Substitutions in an antibody Fv against Leptospira Cas2

The target is the CRISPR-associated endoribonuclease Cas2 from Leptospira: MKNFIEILVCYDIESNRIRKKVSDMLKDFGLVSIQKSVYWGWVIPAEKKAILHNIHNKYDLQISDRVLVMDVNLASNAKSILIGYSDIELKRFEDDVQLVI

The starting Fv, with heavy and light chains each numbered sequentially: VH: QVQLKQSGPGLVQPSQSLSITCTVSGFSLTNYGVHWVRQSPGKGLEWLGVIDTDGSTEYNTPFTSRLSINKDNSKSQVFFKMNSLQSNDTAIYYCARGTGLTGHALGYWGQGTLVTVSA VL: DILLTQSPVILSVSPGERVSFSCRASQSIDDGLHWYQQRTNGSPRLLIKYADQLLDGIPSRFSGSGSGTDFTLSINSVESEDIADYYCQQSDEWPITFGAGTKLELK

Computed backbone of the complex, before any changes:
Amino acid sequence: MKNFIEILVCYDIESNRIRKKVSDMLKDFGLVSIQKSVYWGWVIPAEKKAILHNIHNKYDLQISDRVLVMDVNLASNAKSILIGYSDIELKRFEDDVQLVI
Amino acid sequence: QVQLKQSGPGLVQPSQSLSITCTVSGFSLTNYGVHWVRQSPGKGLEWLGVIDTDGSTEYNTPFTSRLSINKDNSKSQVFFKMNSLQSNDTAIYYCARGTGLTGHALGYWGQGTLVTVSA
Amino acid sequence: DILLTQSPVILSVSPGERVSFSCRASQSIDDGLHWYQQRTNGSPRLLIKYADQLLDGIPSRFSGSGSGTDFTLSINSVESEDIADYYCQQSDEWPITFGAGTKLELK
Repeated sequence: MKNFIEILVCYDIESNRIRKKVSDMLKDFGLVSIQKSVYWGWVIPAEKKAILHNIHNKYDLQISDRVLVMDVNLASNAKSILIGYSDIELKRFEDDVQLVI
Repeated sequence: QVQLKQSGPGLVQPSQSLSITCTVSGFSLTNYGVHWVRQSPGKGLEWLGVIDTDGSTEYNTPFTSRLSINKDNSKSQVFFKMNSLQSNDTAIYYCARGTGLTGHALGYWGQGTLVTVSA
Repeated sequence: DILLTQSPVILSVSPGERVSFSCRASQSIDDGLHWYQQRTNGSPRLLIKYADQLLDGIPSRFSGSGSGTDFTLSINSVESEDIADYYCQQSDEWPITFGAGTKLELK
């Protein structure tokens, strides 16, 4: 069984070009958009390192830009407050952990 | 405006050390890393290393044993030191900064420091 | 290390001609390729970042294209002040590497 890390990636990036590259990169690692400029999912430690490497080295982020990468426990944390998410979307958070292989 | 000003040219005897100070203005060393690149007739443009915002460094492999980059954020200065120079280390040495907080397109360059290692 | 191969070594052109500079990477670097001009006795000057993004203050006759392994810098009408050496640089992986350069000269 692989060690997965649940991560949340949030960004505020002014350039449309860089914003698209970041979103495409996050999707390529299997993260899904849960809000505008908010990506979520499970990665192995090597994948988290690769995401951080790409953010530091492959994009020309400016002083006005922000990127936040956090380890989270959103899917299983009873104290999480999710407003505007359907039961199907909430179920997806749980089921994505089950798709290990 | 962003500027990087380097200490002046040097004549270095073989096996001695090279020290260059890069004084920056128009930006903070807490927001941008500073790279070092040299240019020689034999090897052209050669990246030597970088000191990042948190003081961590990355060095090009051939130089890891003899290169040391340090900085003083409050003085806006970056210090390049390379030991054990030989004649093939004769080059123009540059400090440079990227165009952004991340990525490594080098948009701002010092004027260069000519270093001659006597044969 | 990623090898950048520039060709040709020398470009000889007349004023007003279009010229293109080639840079080929030994592996895919996506769009992480940057172009520099260096005039005699000058520091390198960044012209193009990330394959095709023209820096502020660079004349619009300069343009860049490519992704993956094959990249091109173009000058659509060469002027005398464009006489310089031109270098490509990748920033996709450590260590940062540069091409050997292409010299642009007038006939």

Nothing here has been measured in a binding experiment; every structure and outcome is a computed prediction.

1. What does heavy G100L do? Heavy Gly100, in CDR-H3, uses its backbone to hydrogen bond with target Asp60. Result: the substitution is predicted to be severely damaging. The model no longer places the antibody reliably, so there are no new contacts to read. A likely reason is that the loop needs glycine's small size or backbone freedom this close to the target.

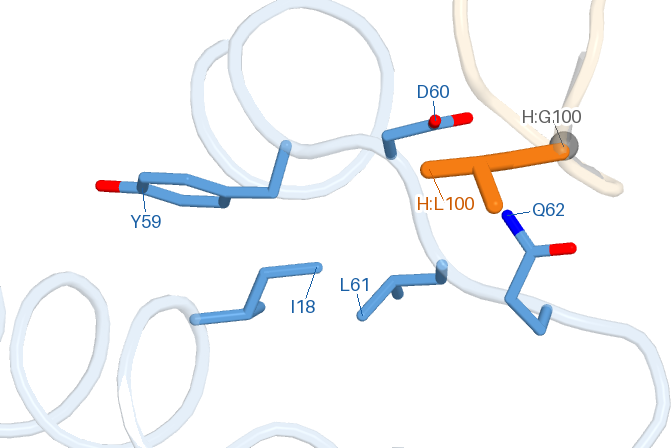
Heavy G100L laid onto the earlier design's pose near target Tyr59, Asp60, Leu61 and Gln62, with the old side chain in gray, the new one in orange and target residues in blue. These views use one predicted model apiece and draw its polar contacts as dashes; the discussion ignores those that don't recur across predictions.

2. How does heavy H104D compare with the starting design? Heavy His104, also in CDR-H3, rests against target Asn57 and hydrogen bonds to it. Result: the modelled interaction gets much weaker. The docking becomes uncertain. Aspartate is shorter than histidine and negatively charged, so it may both miss Asn57 and be costly to shield from water.

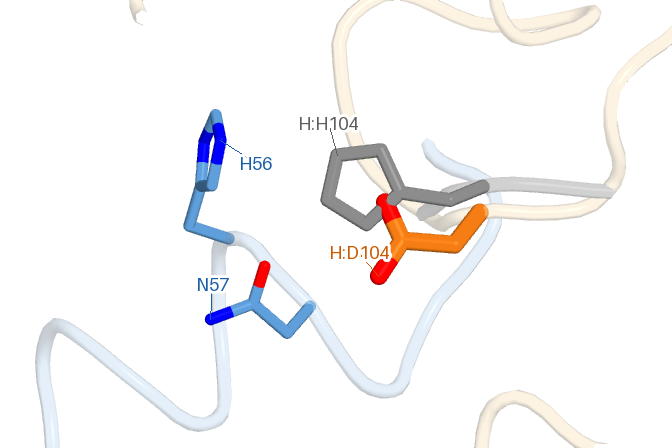
Heavy H104D with target His56 and Asn57.

3. What happens with heavy L101N + heavy G103A + light W94Y? Heavy Leu101 lies against target Gln62 and Ile63 and pairs its backbone with that of Leu61. Heavy Gly103 makes backbone-to-backbone hydrogen bonds with target His56 and Tyr59, while light Trp94, in CDR-L3, only grazes Asn57. Result: the combination is predicted to be strongly deleterious. No dependable binding geometry emerges. Losing a hydrophobic side chain or crowding the glycine site could be responsible, but the three effects cannot be separated.

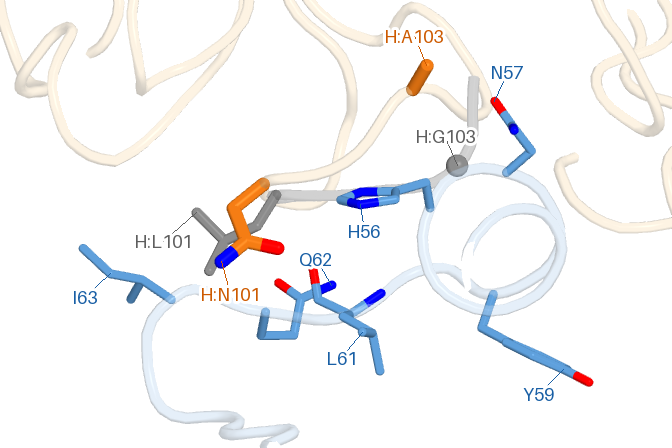
Heavy L101N + G103A with target His56, Asn57, Tyr59, Leu61, Gln62 and Ile63.

4. What is the effect of heavy G100A? This adds just a methyl group to the glycine whose backbone bonds to target Asp60. Result: it is predicted to be damaging, though less so than leucine. Ala100 touches Asp60, but the hydrogen bond is gone. The penalty grows with side-chain size, which suggests there is little room here.

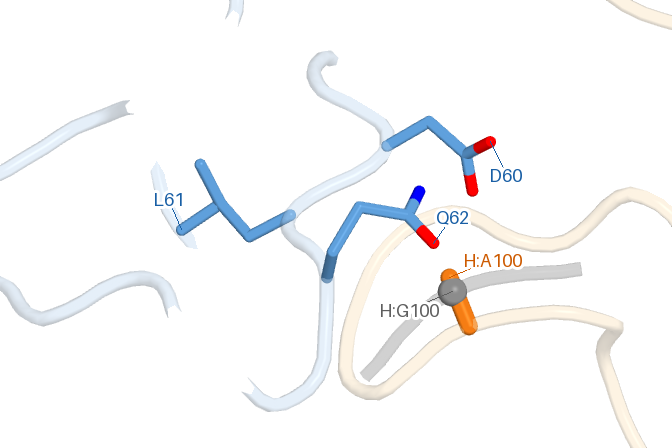
Heavy G100A with target Asp60, Leu61 and Gln62.

5. How does heavy H104L fare? A nonpolar side chain replaces the histidine that both contacts and hydrogen bonds to target Asn57. Result: the modelled interaction weakens. Leu104 still sits against Asn57 but cannot bond to its amide. Taken with the aspartate candidate, this suggests the site wants both the bulk and the polarity of histidine.

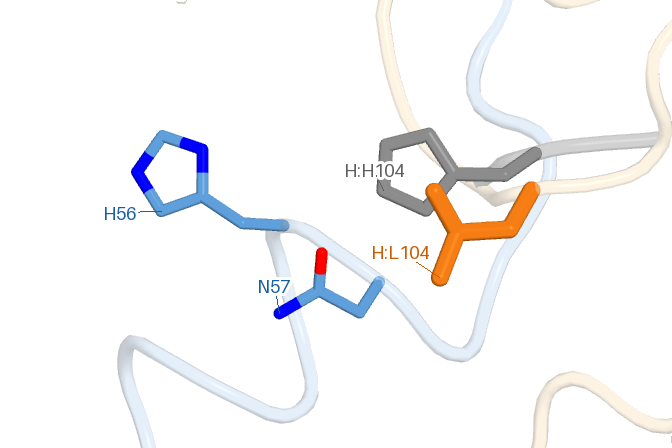
Heavy H104L with target His56 and Asn57.

6. What comes of light S91Y? Light Ser91, in CDR-L3, has only marginal contact with target Asn57. Result: the substitution is predicted to be deleterious. Tyr91 makes fuller contact with Asn57, but heavy Gly103 loses its backbone hydrogen bond to target His56. The large ring probably nudges CDR-H3 out of position, costing more than the added contact returns.

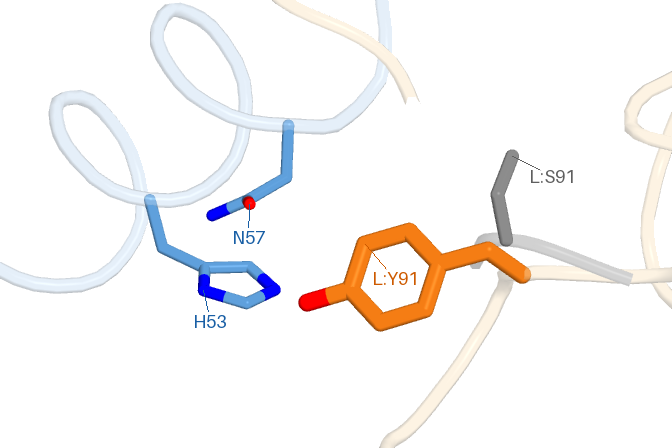
Light S91Y with target His53 and Asn57.

7. And heavy T99R? Heavy Thr99, in CDR-H3, hydrogen bonds to target Asp60, and the replacement brings a positive charge. Result: the modelled interaction gets weaker. Arg99 forms no salt bridge and merely brushes Asp60 and Gln62. Opposite charges need a suitable geometry to pair, and the short threonine seems better placed to meet this carboxylate.

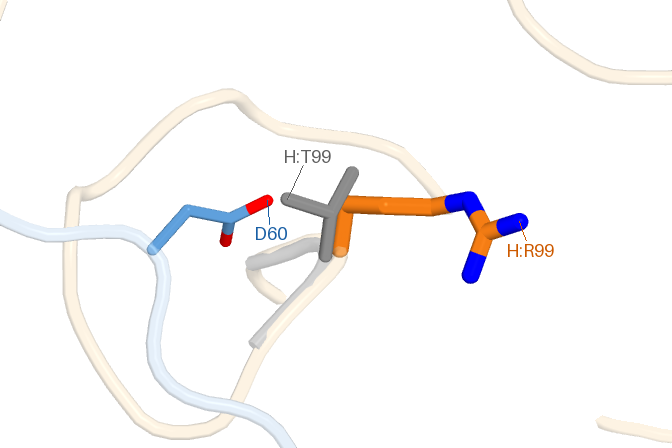
Heavy T99R with target Asp60.

8. What does light G32Q change? Light Gly32, in CDR-L1, has no consistent contact with the target. Result: the substitution is predicted to be advantageous, and this candidate becomes the incumbent. Gln32 lies along target Lys58 and hydrogen bonds to its backbone. Glutamine appears long enough to cross an unused gap and deliver an amide to the target's main chain.

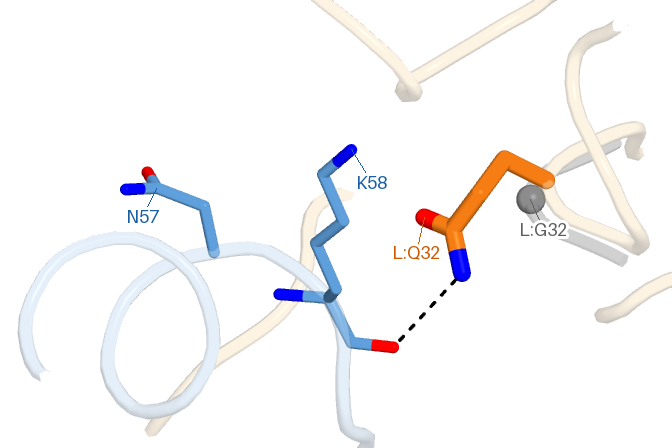
Light G32Q with target Asn57 and Lys58.

9. How does the incumbent respond to light D92R? Light Asp92, in CDR-L3, holds target Lys58 through a salt bridge and a hydrogen bond from its own backbone. Result: the charge reversal is predicted to be damaging. Arg92 gives up those links and only skims target His53. Light Asp30 picks up a salt bridge to Lys58 and light Tyr50 comes against it, but heavy Gly103 loses its backbone bond to target Tyr59. The lysine has probably shifted away from the like charge, and its new partners do not seem to compensate.

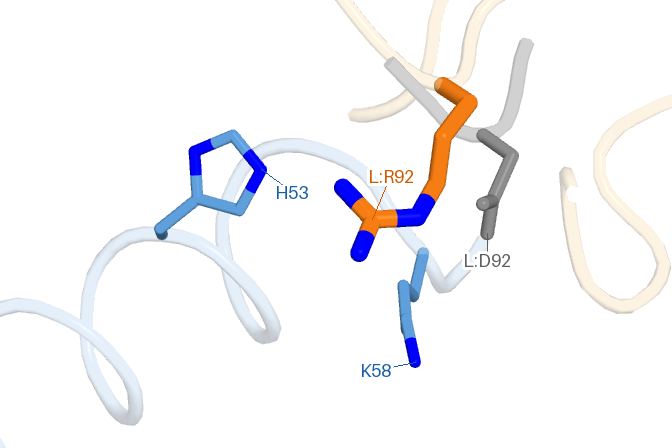
Light D92R with target His53 and Lys58.

10. What does heavy G100L do now that light Gln32 is present? In the incumbent, heavy Gly100 still bonds to target Asp60 through its backbone. Result: once again, the modelled interaction is far weaker. The antibody's placement is again unreliable. The added light-chain contact apparently cannot offset a large side chain within this stretch of CDR-H3.

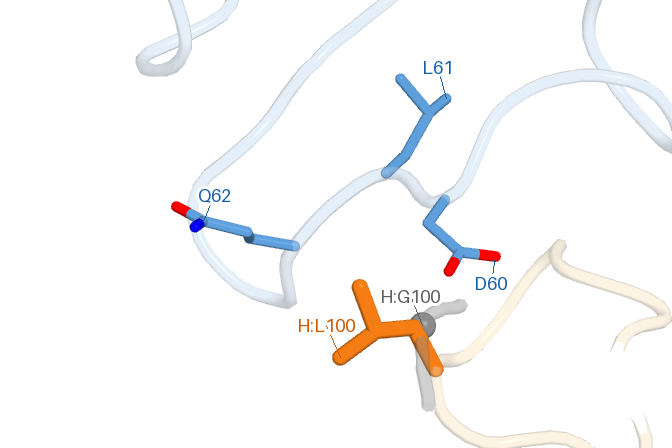
Heavy G100L with target Asp60, Leu61 and Gln62.

11. What about heavy L101V + light Y50D + light D92V? Heavy Leu101 pairs with the backbone of target Leu61 and nestles against Leu61, Gln62 and Ile63. Light Tyr50, in CDR-L2, contacts target Asp60, and light Asp92 holds Lys58. Result: the set is predicted to be neutral, and the incumbent stays. Val101 keeps leucine's contacts. Asp50 trades Asp60 for contact and a salt bridge with target Arg17, while Val92 lets go of Lys58 and just reaches His53. Gains and losses may be cancelling.

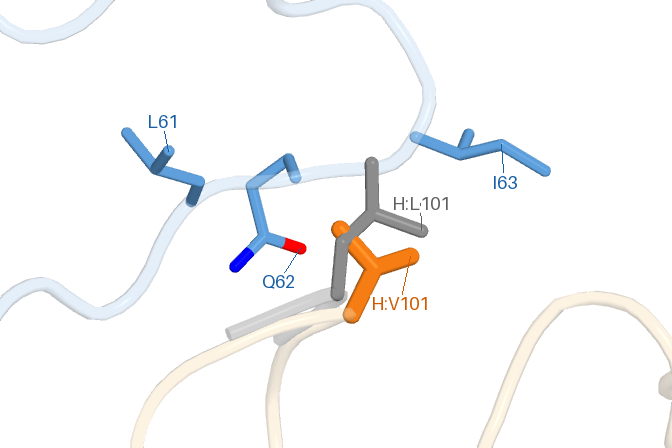
Heavy L101V with target Leu61, Gln62 and Ile63.

12. What does heavy L101V do alone? Only the leucine that meets target Leu61, Gln62 and Ile63 is replaced. Result: valine is predicted to be beneficial and is carried forward in the new incumbent. The backbone bond and neighbouring residues are unchanged, so the contacts do not explain the gain. One possibility is that a beta-branched side chain favors the extended backbone that pairs with Leu61. The comparison also implies that the two light-chain substitutions in candidate 11 together erased this benefit.

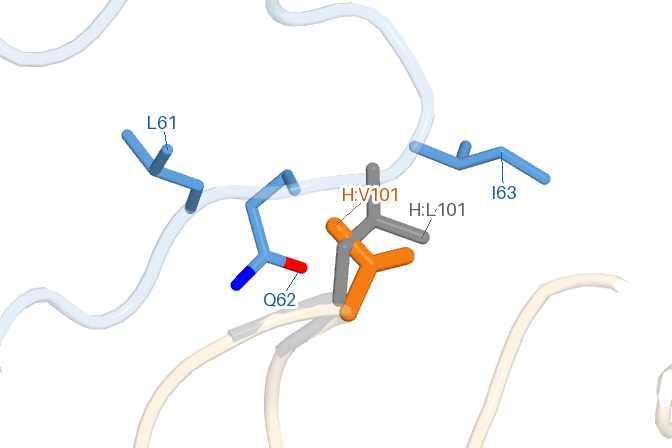
Heavy L101V with target Leu61, Gln62 and Ile63.

13. How does heavy G98P + heavy V101I + light Y50W compare? Heavy Gly98, in CDR-H3, makes no lasting target contact. Heavy Val101 meets target Leu61, Gln62 and Ile63, and light Tyr50 touches Asp60. Result: the modelled interaction gets stronger, and all three substitutions enter the incumbent. Pro98 also stays clear of the target, and Ile101 preserves valine's contacts. Trp50 spreads across target Lys58, Tyr59 and Asp60 and hydrogen bonds to the Lys58 backbone. The broader ring may help, as may a loop stiffened by proline, but no substitution can be credited alone. Heavy Gly100 loses its bond to Asp60, which suggests that glycine matters there more for fit than for that bond.

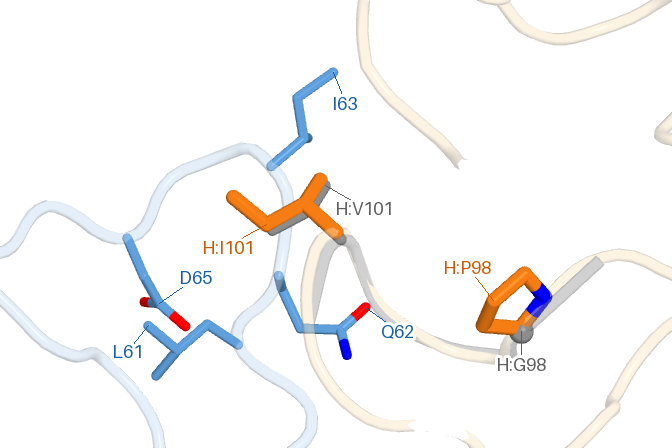
Heavy V101I + G98P with target Leu61, Gln62, Ile63 and Asp65.

14. What follows from heavy G103N? Heavy Gly103 bonds backbone to backbone with target His56 and Tyr59. Result: asparagine is predicted to be highly deleterious. Asn103 holds no stable contact, and its neighbours rearrange. Heavy His104 gives up its original hydrogen bond to target Asn57, instead bonding to the backbones of Asn57 and Tyr59 and touching Lys58. Heavy Thr99 loses its bonds to target Asp60 and Gln62. Glycine probably permits a close approach that a side chain obstructs, which would also fit candidate 3, where alanine occupied this position.

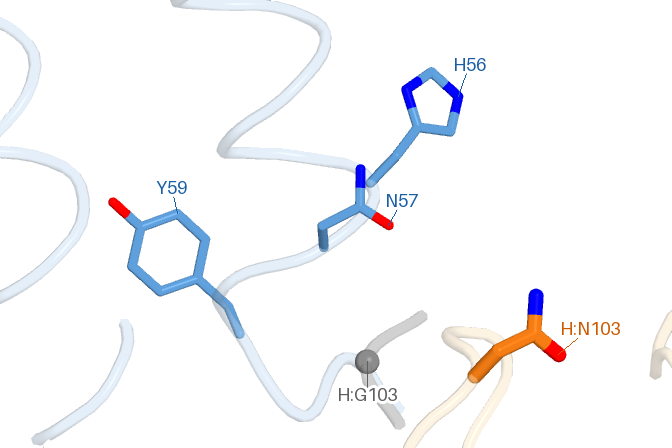
Heavy G103N with target His56, Asn57 and Tyr59.

15. What is the effect of heavy T102Q? Heavy Thr102, in CDR-H3, sits against target His56 and Leu61 and hydrogen bonds to the backbones of Tyr59 and Leu61. Result: the substitution is predicted to be damaging, so the incumbent is retained. Gln102 still touches His56 and Leu61 but loses threonine's hydrogen bonds. Heavy Gly100 regains its bond to target Asp60, while heavy Thr99 loses its backbone bond to Gln62 and heavy Gly103 its bond to His56. Glutamine's polar group probably sits too far out to replace the threonine hydroxyl.

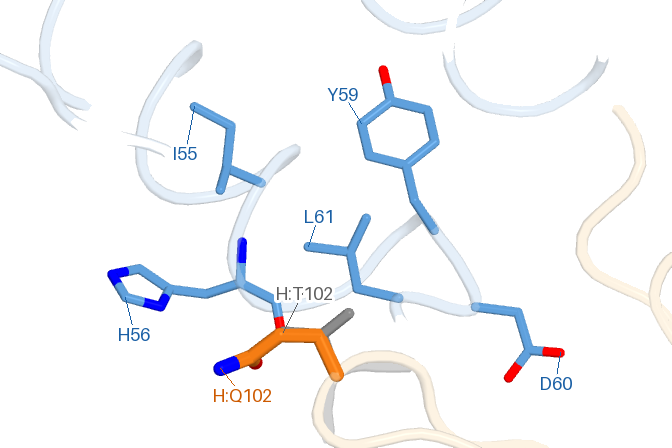
Heavy T102Q with target Ile55, His56, Tyr59, Asp60 and Leu61.

The best design overall is candidate 13, which differs from the start by heavy G98P + heavy L101I + light G32Q + light Y50W. Its interface is modelled with confidence, and its predicted interaction is much stronger than the starting design's.

Its sequence is: VH: QVQLKQSGPGLVQPSQSLSITCTVSGFSLTNYGVHWVRQSPGKGLEWLGVIDTDGSTEYNTPFTSRLSINKDNSKSQVFFKMNSLQSNDTAIYYCARPTGITGHALGYWGQGTLVTVSA VL: DILLTQSPVILSVSPGERVSFSCRASQSIDDQLHWYQQRTNGSPRLLIKWADQLLDGIPSRFSGSGSGTDFTLSINSVESEDIADYYCQQSDEWPITFGAGTKLELK

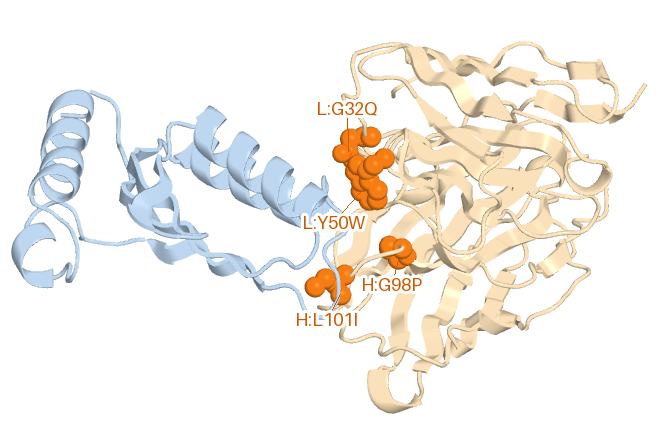
The whole final complex, with the target in pale blue, the binder in pale orange and side chains that differ from the start as orange spheres.

The predictions favor a binder that closely follows the target's main chain from His56 to Ile63, with heavy positions 99 to 104 at the core. They favor threonine at heavy 99 and 102 for short-range hydrogen bonds, glycine at heavy 100 and 103, a beta-branched hydrophobic residue at heavy 101, and histidine at heavy 104 facing target Asn57.

On the light chain, the modelled interface benefits from glutamine at 32 and an acidic residue at 92, both engaging target Lys58. Light Trp50 covers the same loop, although it and heavy Pro98 are supported only as part of a combination. Salt bridges from light Lys49 to target Asp60 and from light Asp31 to target Lys21 are also present, but were never tested by substitution.

The predictions argue against side chains at heavy 100 or 103, long replacements for either threonine, aspartate or leucine at heavy 104, a bulky ring at light 91, and a positive charge at light 92. They favor keeping CDR-H3 snug against the target's backbone and adding contacts from the light-chain loops alongside it.